The target is a DUF503 domain-containing protein from Dactylosporangium.

Target sequence: MYTGTAVFDLLLPDDSRSLKAKRSYVRPLIAYLRKFEVSVAEVGALDLTGRTEVGIAVVAAEAAHVREVLDTCERAVAGRPEFELLSVRRRLHGGDDE

Starting antibody Fv (heavy chain H: and light chain L:, each numbered sequentially; target residues carry no prefix): VH: QVQLQESGPGLVKPSETLSLTCTVSGGSNAISGYIWGWIRQPPGKGLEWIGSIMDLAGAKYNPSLKSRVTISVDTSKNQFSLKMNSMTAADTAVYYCARVGVGSPFGGVGPVPKYFEYWGQGTLVTVSS VL: QSALTQPPSVSGAPGQRVAISCTGSSANIGAGNPVHWYQQLPRTAPKLLIYGTSIRPSGVPDRFSGSQSGTSASLVITGLQPEDEADYFCQSFDRSLRAHVFGTGTKVTVL

Predicted complex (target, then binder):
Amino acid sequence: MYTGTAVFDLLLPDDSRSLKAKRSYVRPLIAYLRKFEVSVAEVGALDLTGRTEVGIAVVAAEAAHVREVLDTCERAVAGRPEFELLSVRRRLHGGDDE
Amino acid sequence: QVQLQESGPGLVKPSETLSLTCTVSGGSNAISGYIWGWIRQPPGKGLEWIGSIMDLAGAKYNPSLKSRVTISVDTSKNQFSLKMNSMTAADTAVYYCARVGVGSPFGGVGPVPKYFEYWGQGTLVTVSS
Amino acid sequence: QSALTQPPSVSGAPGQRVAISCTGSSANIGAGNPVHWYQQLPRTAPKLLIYGTSIRPSGVPDRFSGSQSGTSASLVITGLQPEDEADYFCQSFDRSLRAHVFGTGTKVTVL
């Protein structure tokens, strides 16, 4: 059993100047990522209006499948023009031959 | 395996608009859910990124070209397209379409790798009167 | 001017080691942005060789390796083969230009 995580560090648009405005950008992204059958939440930069960190987690029988799901999610985030994806941190856990 | 094929005119007059189409084929790869790009290679020069698009998300453009470039997707035909206005001799190049790969390694933290994982064969566009 | 500079050519005998530098700036490689490498055979499209600085996609021989330090990156070919004769380009993201940028290209000649 393998578990994978990723944290996406995102720069929001210049007009994200309140936590309400920030939520209007972040909620659609979270809803979209949930379609890939991952656990997803905002996990950092919660008090910043121009920045956020979104975390995801997935479990699978094979490490290759975990990688595929994380790649799909990262691609979805990277493809959105309203965000600048500044960095990604990935971790893989489990298995005898990791 | 995904395959990309550029199509369009090989000759464009100065000041006119270039219009190119990339047809995506090869098994189960859908055009939606991936990022698609255009790159060009002028004679005797290196490669230049023009822009990229993800269906339903929108396009990003090289700021040096943004004012005259439009990239679009037609999911029903498995195609994406490039329009470039106001062509000049400096725009003579081989034009490539490509699929953009992303994928950060495990254990690292840092800027997102964005690379061009599959390329079309390229089409030469000459700008001449 | 190109944001990423490569030597115009390098050469080596079969079986030897060659290295190709890719020199950038604080706006690109020096910002920690990963470097990707492409092989372009004559009259063909570029082919991805290395991504994420050091990762080989499936089908790329392990004699190709990549690394990055400071504002520069390097592609190393060990056990040089005749089929390695090609042009090689590096690529990274430049935060000042807000664009993906490619190196000037290096022709590898097998002697």

Nothing here is measured in a lab: every structure and every outcome is a computer prediction.

How does the design with H:p.Val109Pro and H:p.Gly110Thr bind compared with the starting baseline?

Result: It is predicted to bind much more tightly and becomes the baseline. Both CDR-H3 positions keep their roles along a target strand, H:Pro109 lying against Arg89 and H:Thr110 pairing backbones with Val88. H:Val112 gains a backbone hydrogen bond with Leu86. Proline and threonine are less flexible than the residues they replace, so together they may hold the loop in a shape that suits the strand.

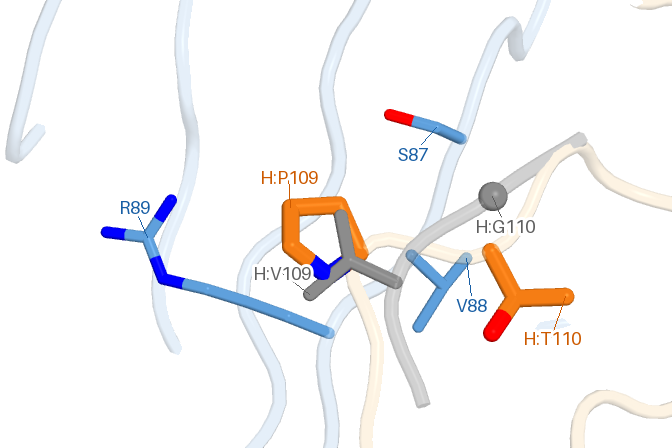
H:p.Val109Pro and H:p.Gly110Thr beside Ser87, Val88 and Arg89, with old side chains gray, new ones orange and target residues blue. Here and below, any dashes link polar atoms that lie close in one sampled model; only those that persist from model to model count as bonds in the text.

How do H:p.Phe106Trp and H:p.Gly108Arg change affinity for the target?

Result: They lower predicted affinity sharply, and the baseline stays. H:Trp106 covers the same patch as phenylalanine: Arg67, Leu70, Arg90, Arg91 and Leu92. H:Arg108, however, loses the glycine's backbone hydrogen bond to Arg91. A bulky, positive residue beside an arginine-rich strand is the likelier culprit.

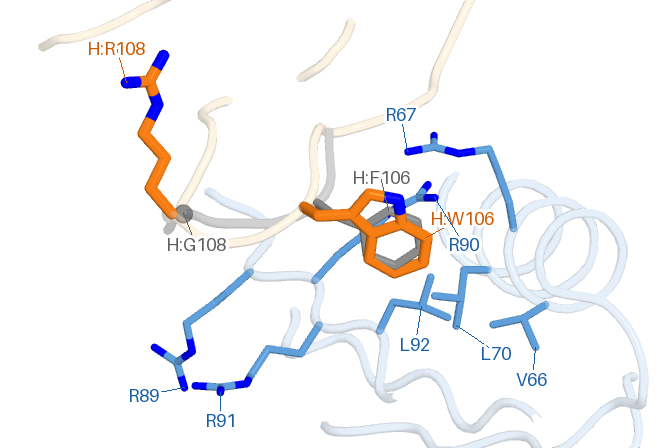
H:p.Phe106Trp and H:p.Gly108Arg with Arg67, Leu70 and Arg89 through Leu92.

Does binding shift with H:p.Pro105Asp and H:p.Phe106Trp?

Result: Modelled binding does not shift appreciably, so neither is kept. H:Pro105 only grazes Arg90, whereas aspartate forms a salt bridge with Arg67 on a target helix. Tryptophan again preserves the aromatic contacts. H:Ser104 loses its backbone hydrogen bond to Arg90, which may offset the new bridge.

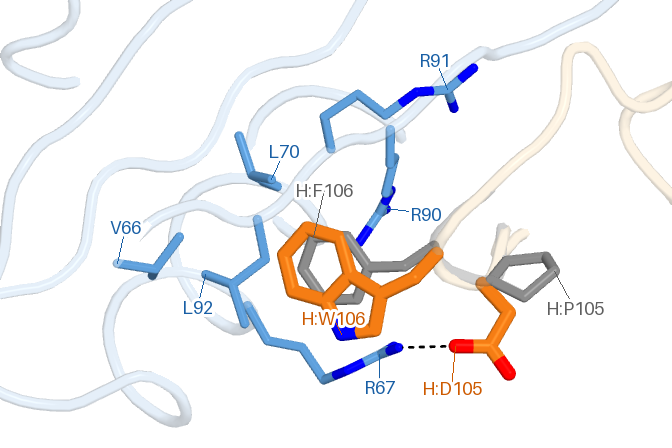
H:p.Pro105Asp and H:p.Phe106Trp with Arg67, Leu70, Arg90 and Leu92.

Is the design with H:p.Asn29Gly, H:p.Ala30Ser and H:p.Pro105Ser worse at binding than the baseline?

Result: No, they are predicted to be comparable, and the baseline stands. The two CDR-H1 positions make no lasting target contact before or after, and H:Ser105 skims Arg90 as proline does. The backbone bond from H:Ser104 to Arg90 disappears at little apparent cost.

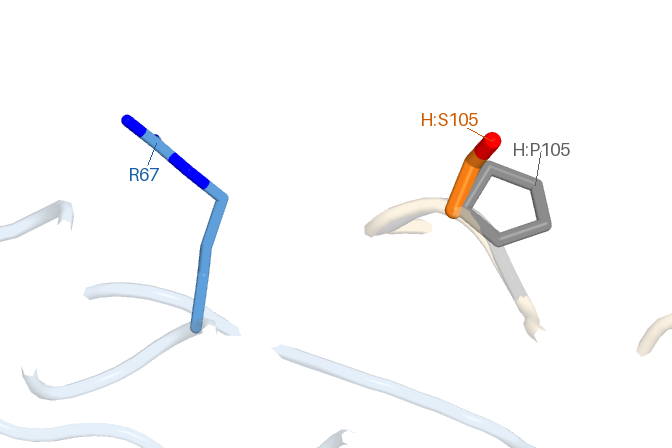
H:p.Pro105Ser near Arg67.

Do H:p.Gly107Arg and H:p.Val112Ile impair binding?

Result: Yes, predicted binding is severely impaired, and both are dropped. H:Gly107 hydrogen-bonds through its backbone to Arg90 and Arg91. Arginine loses both bonds, perhaps because this close approach leaves little room for a side chain. H:Ile112 keeps the backbone bond with Leu86 but moves its side-chain contacts from Leu86, Ser87 and Val88 toward Glu74, so either mutation could contribute.

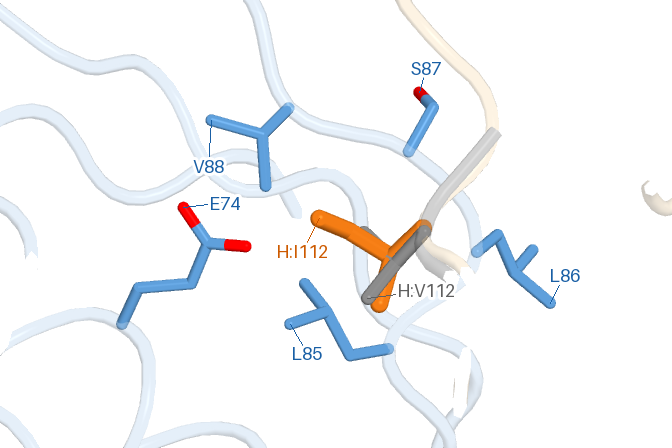
H:p.Val112Ile with Glu74 and Leu85 through Val88.

How does the design with H:p.Gly58Ser, H:p.Ser104Arg and L:p.Arg98Gln bind compared with the baseline?

Result: It is expected to bind far more weakly and is set aside. H:Arg104 replaces serine's hydrogen bonds with a salt bridge to Glu74, but brings positive charge close to Arg90. In CDR-L3, L:Gln98 gives up arginine's salt bridge with Asp14, hydrogen bond to the Leu12 backbone and contact with Leu11. H:Ser58 in CDR-H2 settles against Pro81, which seems small compensation for two disturbed polar sites.

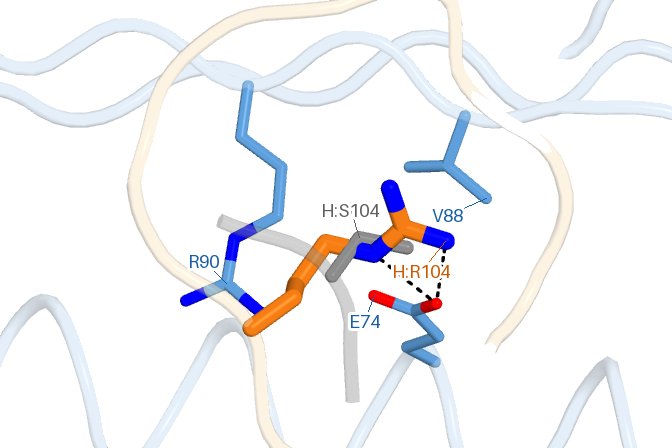
H:p.Ser104Arg among Glu74, Val88 and Arg90.

What do H:p.Gly103Gln and H:p.Lys114His do to affinity?

Result: They probably leave computed affinity unchanged, and neither is adopted. H:Gln103 reaches Asp71, where glycine has no contact. H:His114 loses lysine's salt bridge with Glu84, and H:Ser104 loses its backbone bonds to Glu74 and Arg90. Either these bonds matter little or the new contact makes up for them.

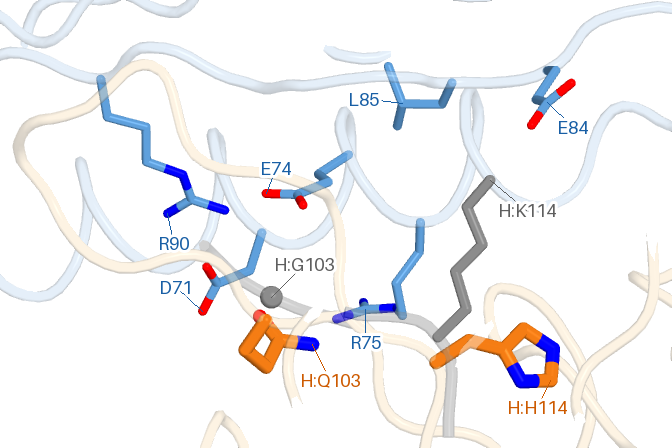
H:p.Gly103Gln and H:p.Lys114His with Asp71, Glu74, Glu84 and Arg90.

Which way, if at all, does binding shift with H:p.Ile35Tyr, H:p.Val102Leu and L:p.Phe93Ile?

Result: Predicted binding shifts steeply downward, so the baseline holds. H:Ile35 and H:Val102 fit against the target helix around Ala78. Tyrosine trades its share of that fit for a hydrogen bond to the Ala78 backbone, and leucine only brushes the helix. H:Met54 loses Arg75 and Ala76, while L:Ile93 lacks phenylalanine's contact with Glu84. Larger side chains may push this face of the antibody off the helix.

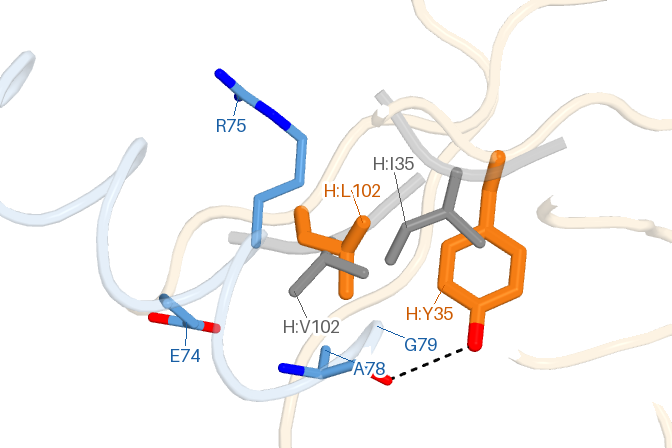
H:p.Ile35Tyr and H:p.Val102Leu with Glu74, Arg75, Ala78 and Gly79.

Is the design with H:p.Pro105Asp and L:p.Arg95Ile a worse binder than the baseline?

Result: No, it is predicted to be better and becomes the baseline. H:Asp105 again bridges to Arg67, this time with H:Ser104 keeping its backbone bond to Arg90. L:Arg95 has only a glancing contact with Leu86, and isoleucine makes no stable one. Both mutations make the binder less positive, which may suit this arginine-rich surface, but their shares cannot be separated.

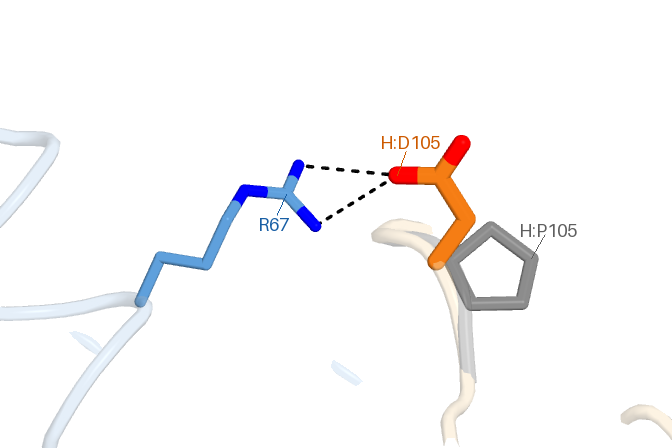
H:p.Pro105Asp and Arg67.

Do H:p.Phe106Trp, H:p.Pro113Lys and L:p.Phe93Leu impair binding?

Result: No, they improve modelled binding, and all three join the baseline. H:Trp106 presents a larger ring to the same patch, L:Leu93 still rests against Glu84, and position H:113 stays out of contact. H:Val102 gains Arg75, but H:Lys60 and H:Ser104 lose hydrogen bonds to Ala78 and Arg90 respectively. The contacts do not clearly explain the gain.

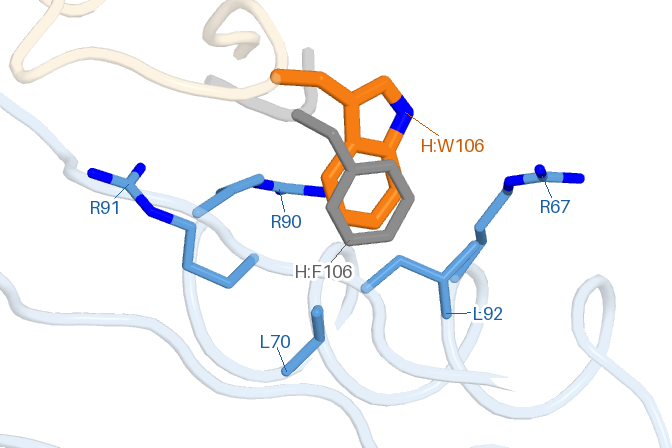
H:p.Phe106Trp with Arg67, Leu70, Arg90, Arg91 and Leu92.

How does the design with H:p.Asp55Glu and H:p.Pro111Thr compare with the baseline in binding?

Result: It is predicted to bind about as the baseline does and is not kept. Either acid at H:55 only just reaches Tyr32, and H:Thr111 skims Leu86 and Ser87 like the proline it replaces. Such marginal positions seem to tolerate modest changes.

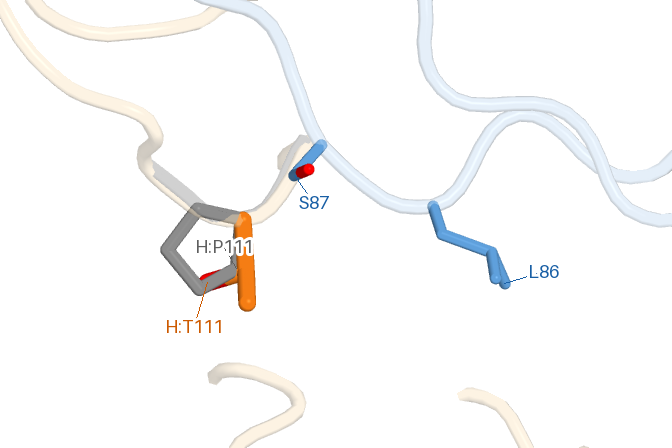
H:p.Pro111Thr beside Leu86 and Ser87.

How do H:p.Gly107Glu and H:p.Val112Tyr change affinity?

Result: They lower expected affinity greatly, and both are discarded. H:Glu107 keeps the backbone bond with Arg90 but loses the one to Arg91, and forms no salt bridge. H:Tyr112 extends beyond Leu85 to Glu74, Ala78 and Val88, while H:Val102 loses Glu74 and Ala78 and H:Lys114 loses its bridge to Glu84. The ring seems to win its contacts by displacing its neighbors.

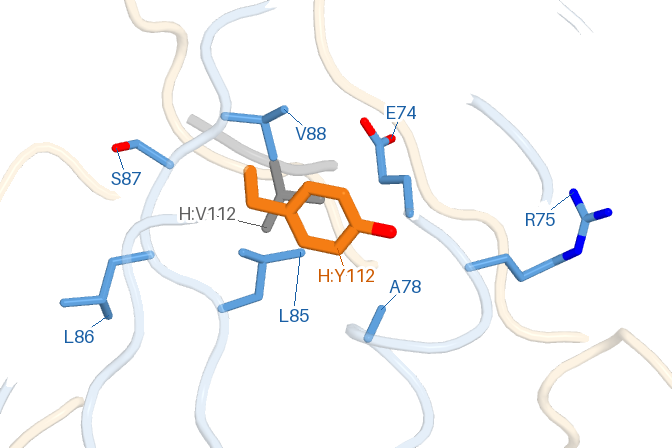
H:p.Val112Tyr with Glu74, Ala78, Leu85 and Val88.

Is there any shift in binding with H:p.Asp105Leu and H:p.Lys114Arg?

Result: Modelled binding shifts downward, leaving the baseline in place. In this baseline H:Asp105 no longer bridges to Arg67 and merely grazes Arg90, as leucine does. H:Arg114 retains the Glu84 salt bridge but hydrogen-bonds to the backbone of Leu85 instead of Ala78. These small changes do not readily account for the decline.

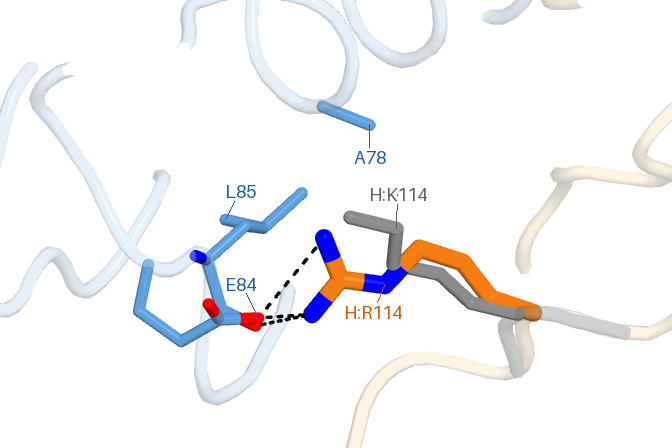
H:p.Lys114Arg with Ala78, Glu84 and Leu85.

Does the design with H:p.Ser104Asn and H:p.Gly107Glu bind worse than the baseline?

Result: Yes, it is predicted to be worse and is not adopted. H:Ser104 hydrogen-bonds to Glu74 and Arg90 and touches Val88, linking the target's helix and strand. Asparagine only leans on Arg90. H:Glu107 loses both of glycine's backbone bonds, suggesting that even a charge opposite to the nearby arginines cannot replace a close fit.

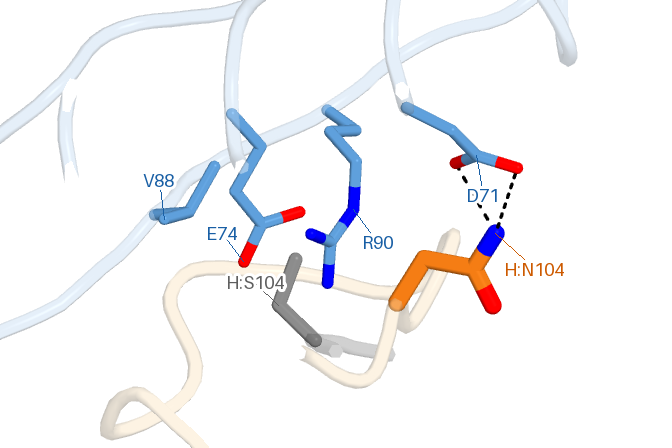
H:p.Ser104Asn with Asp71, Glu74, Val88 and Arg90.

Do H:p.Val102Ser, L:p.Ile95Leu and L:p.Arg98Ile impair binding?

Result: Yes, predicted binding is impaired, and the baseline stays. H:Ser102 keeps only a trace of valine's contact with Glu74, Arg75 and Ala78. L:Ile98 cannot supply arginine's salt bridge to Asp14 or hydrogen bond to Leu12. Position L:95 remains peripheral, so the other two mutations are the likelier causes.

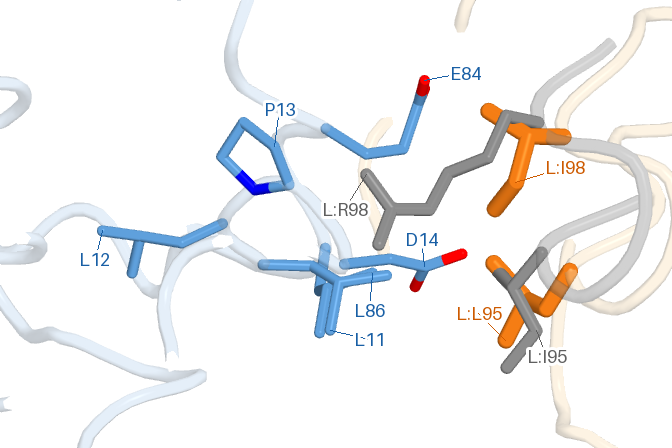
L:p.Ile95Leu and L:p.Arg98Ile with Leu11, Leu12, Asp14 and Leu86.

How does the design with H:p.Ala59Asp and H:p.Asp105Gly bind relative to the baseline?

Result: Computed binding is about equal, and neither is carried forward. Before and after, H:59 just brushes Pro81 and H:105 just brushes Arg90. H:Lys60 loses a hydrogen bond to the Phe83 backbone, while H:Val112 gains Leu86 and Ser87. The aspartate at H:105 appears dispensable in this setting.

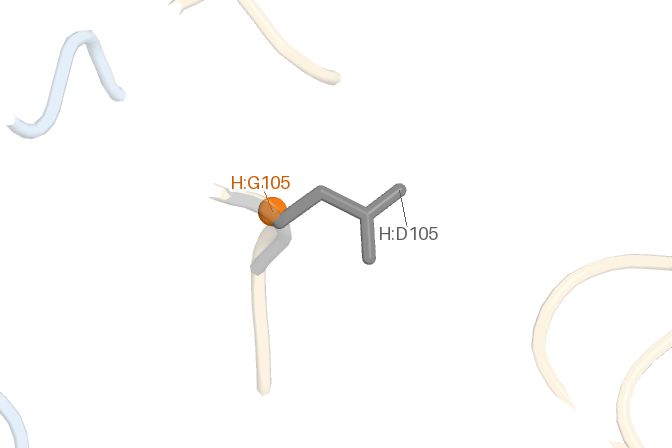
H:p.Asp105Gly, with no target residue close enough to be drawn.

What is the effect of H:p.Tyr34His and L:p.Ile95Pro on affinity?

Result: They probably leave predicted affinity unchanged, so the baseline remains. H:His34 lies against Arg75 as tyrosine does, suggesting that either flat ring serves. L:Pro95 sits closer to Leu86 than isoleucine, without evident benefit.

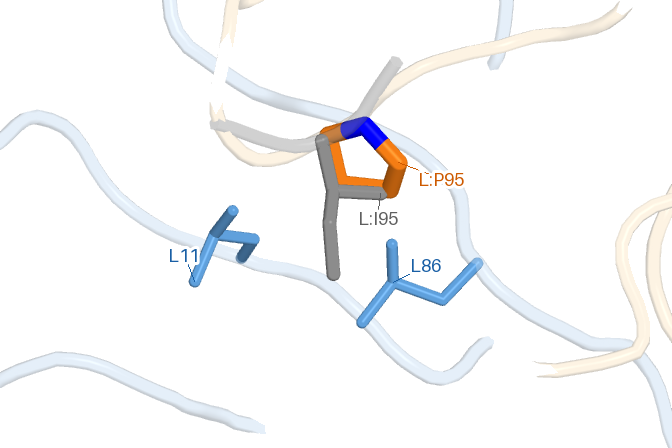
L:p.Ile95Pro with Leu11 and Leu86.

How does binding shift, if at all, with H:p.Ser104Arg and H:p.Gly108Pro?

Result: It is predicted to shift downward, and both are dropped. H:Arg104 lies against Asp71, abandoning serine's hydrogen bonds to Glu74 and Arg90 and its contact with Val88. The site seems too tight for a long side chain. H:Pro108 loses glycine's faint contact with Arg91 and may also restrict the loop's backbone.

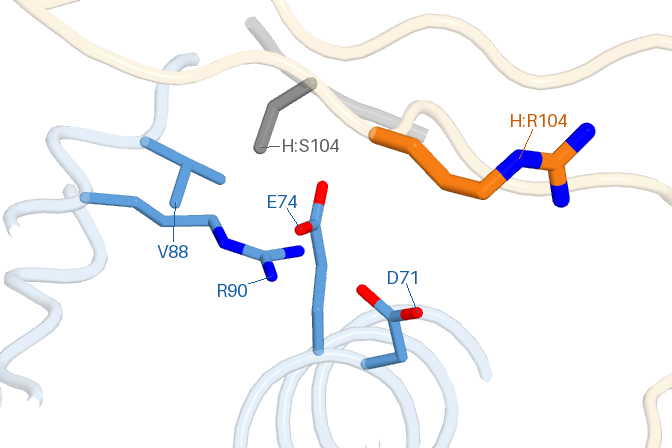
H:p.Ser104Arg with Asp71, Glu74, Val88 and Arg90.

The best design, predicted to bind far better than the start, carries H:p.Pro105Asp, H:p.Phe106Trp, H:p.Val109Pro, H:p.Gly110Thr, H:p.Pro113Lys, L:p.Phe93Leu and L:p.Arg95Ile.

Final sequence: VH: QVQLQESGPGLVKPSETLSLTCTVSGGSNAISGYIWGWIRQPPGKGLEWIGSIMDLAGAKYNPSLKSRVTISVDTSKNQFSLKMNSMTAADTAVYYCARVGVGSDWGGPTPVKKYFEYWGQGTLVTVSS VL: QSALTQPPSVSGAPGQRVAISCTGSSANIGAGNPVHWYQQLPRTAPKLLIYGTSIRPSGVPDRFSGSQSGTSASLVITGLQPEDEADYFCQSLDISLRAHVFGTGTKVTVL

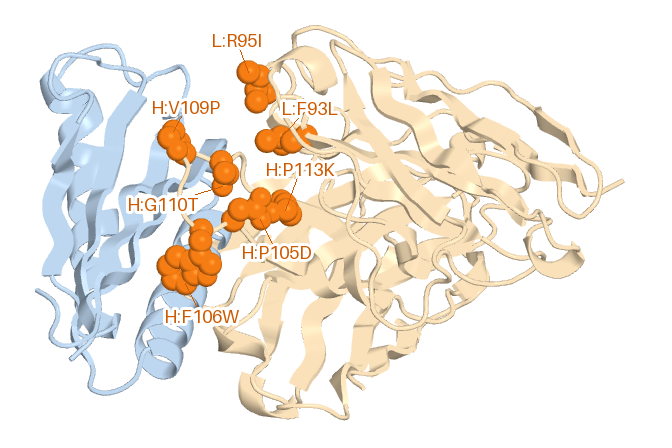
The whole final complex, with the target pale blue, the binder pale orange and side chains that differ from the start as orange spheres.

The predictions favor a CDR-H3 that runs along the target strand and pairs backbones with Leu86, Val88 and Arg90. The largest gain comes from H:Pro109 with H:Thr110. Around them, the preferred residues are a small hydrogen-bonding serine at H:104 between Glu74 and Arg90, an aromatic ring at H:106 against Arg67, Leu70 and Leu92, and glycines at H:107 and H:108.

Beside the helix, the predictions favor compact, branched hydrophobic residues at H:35, H:102 and H:112, with H:Met54 against the helix and a flat ring at H:34 against Arg75. L:Arg98 anchors the Leu12 to Asp14 loop. H:Lys60 and H:Lys114 bridge to Glu84, although the latter bridge can be lost without a net penalty. Peripheral positions such as H:55, H:59, H:105, H:111 and L:95 allow more freedom.

The mutations to avoid are those that enlarge H:35, H:104, H:107, H:108 or H:112, or replace H:Val102 or L:Arg98. Every design containing one is predicted to bind more weakly, though none tests such a mutation alone.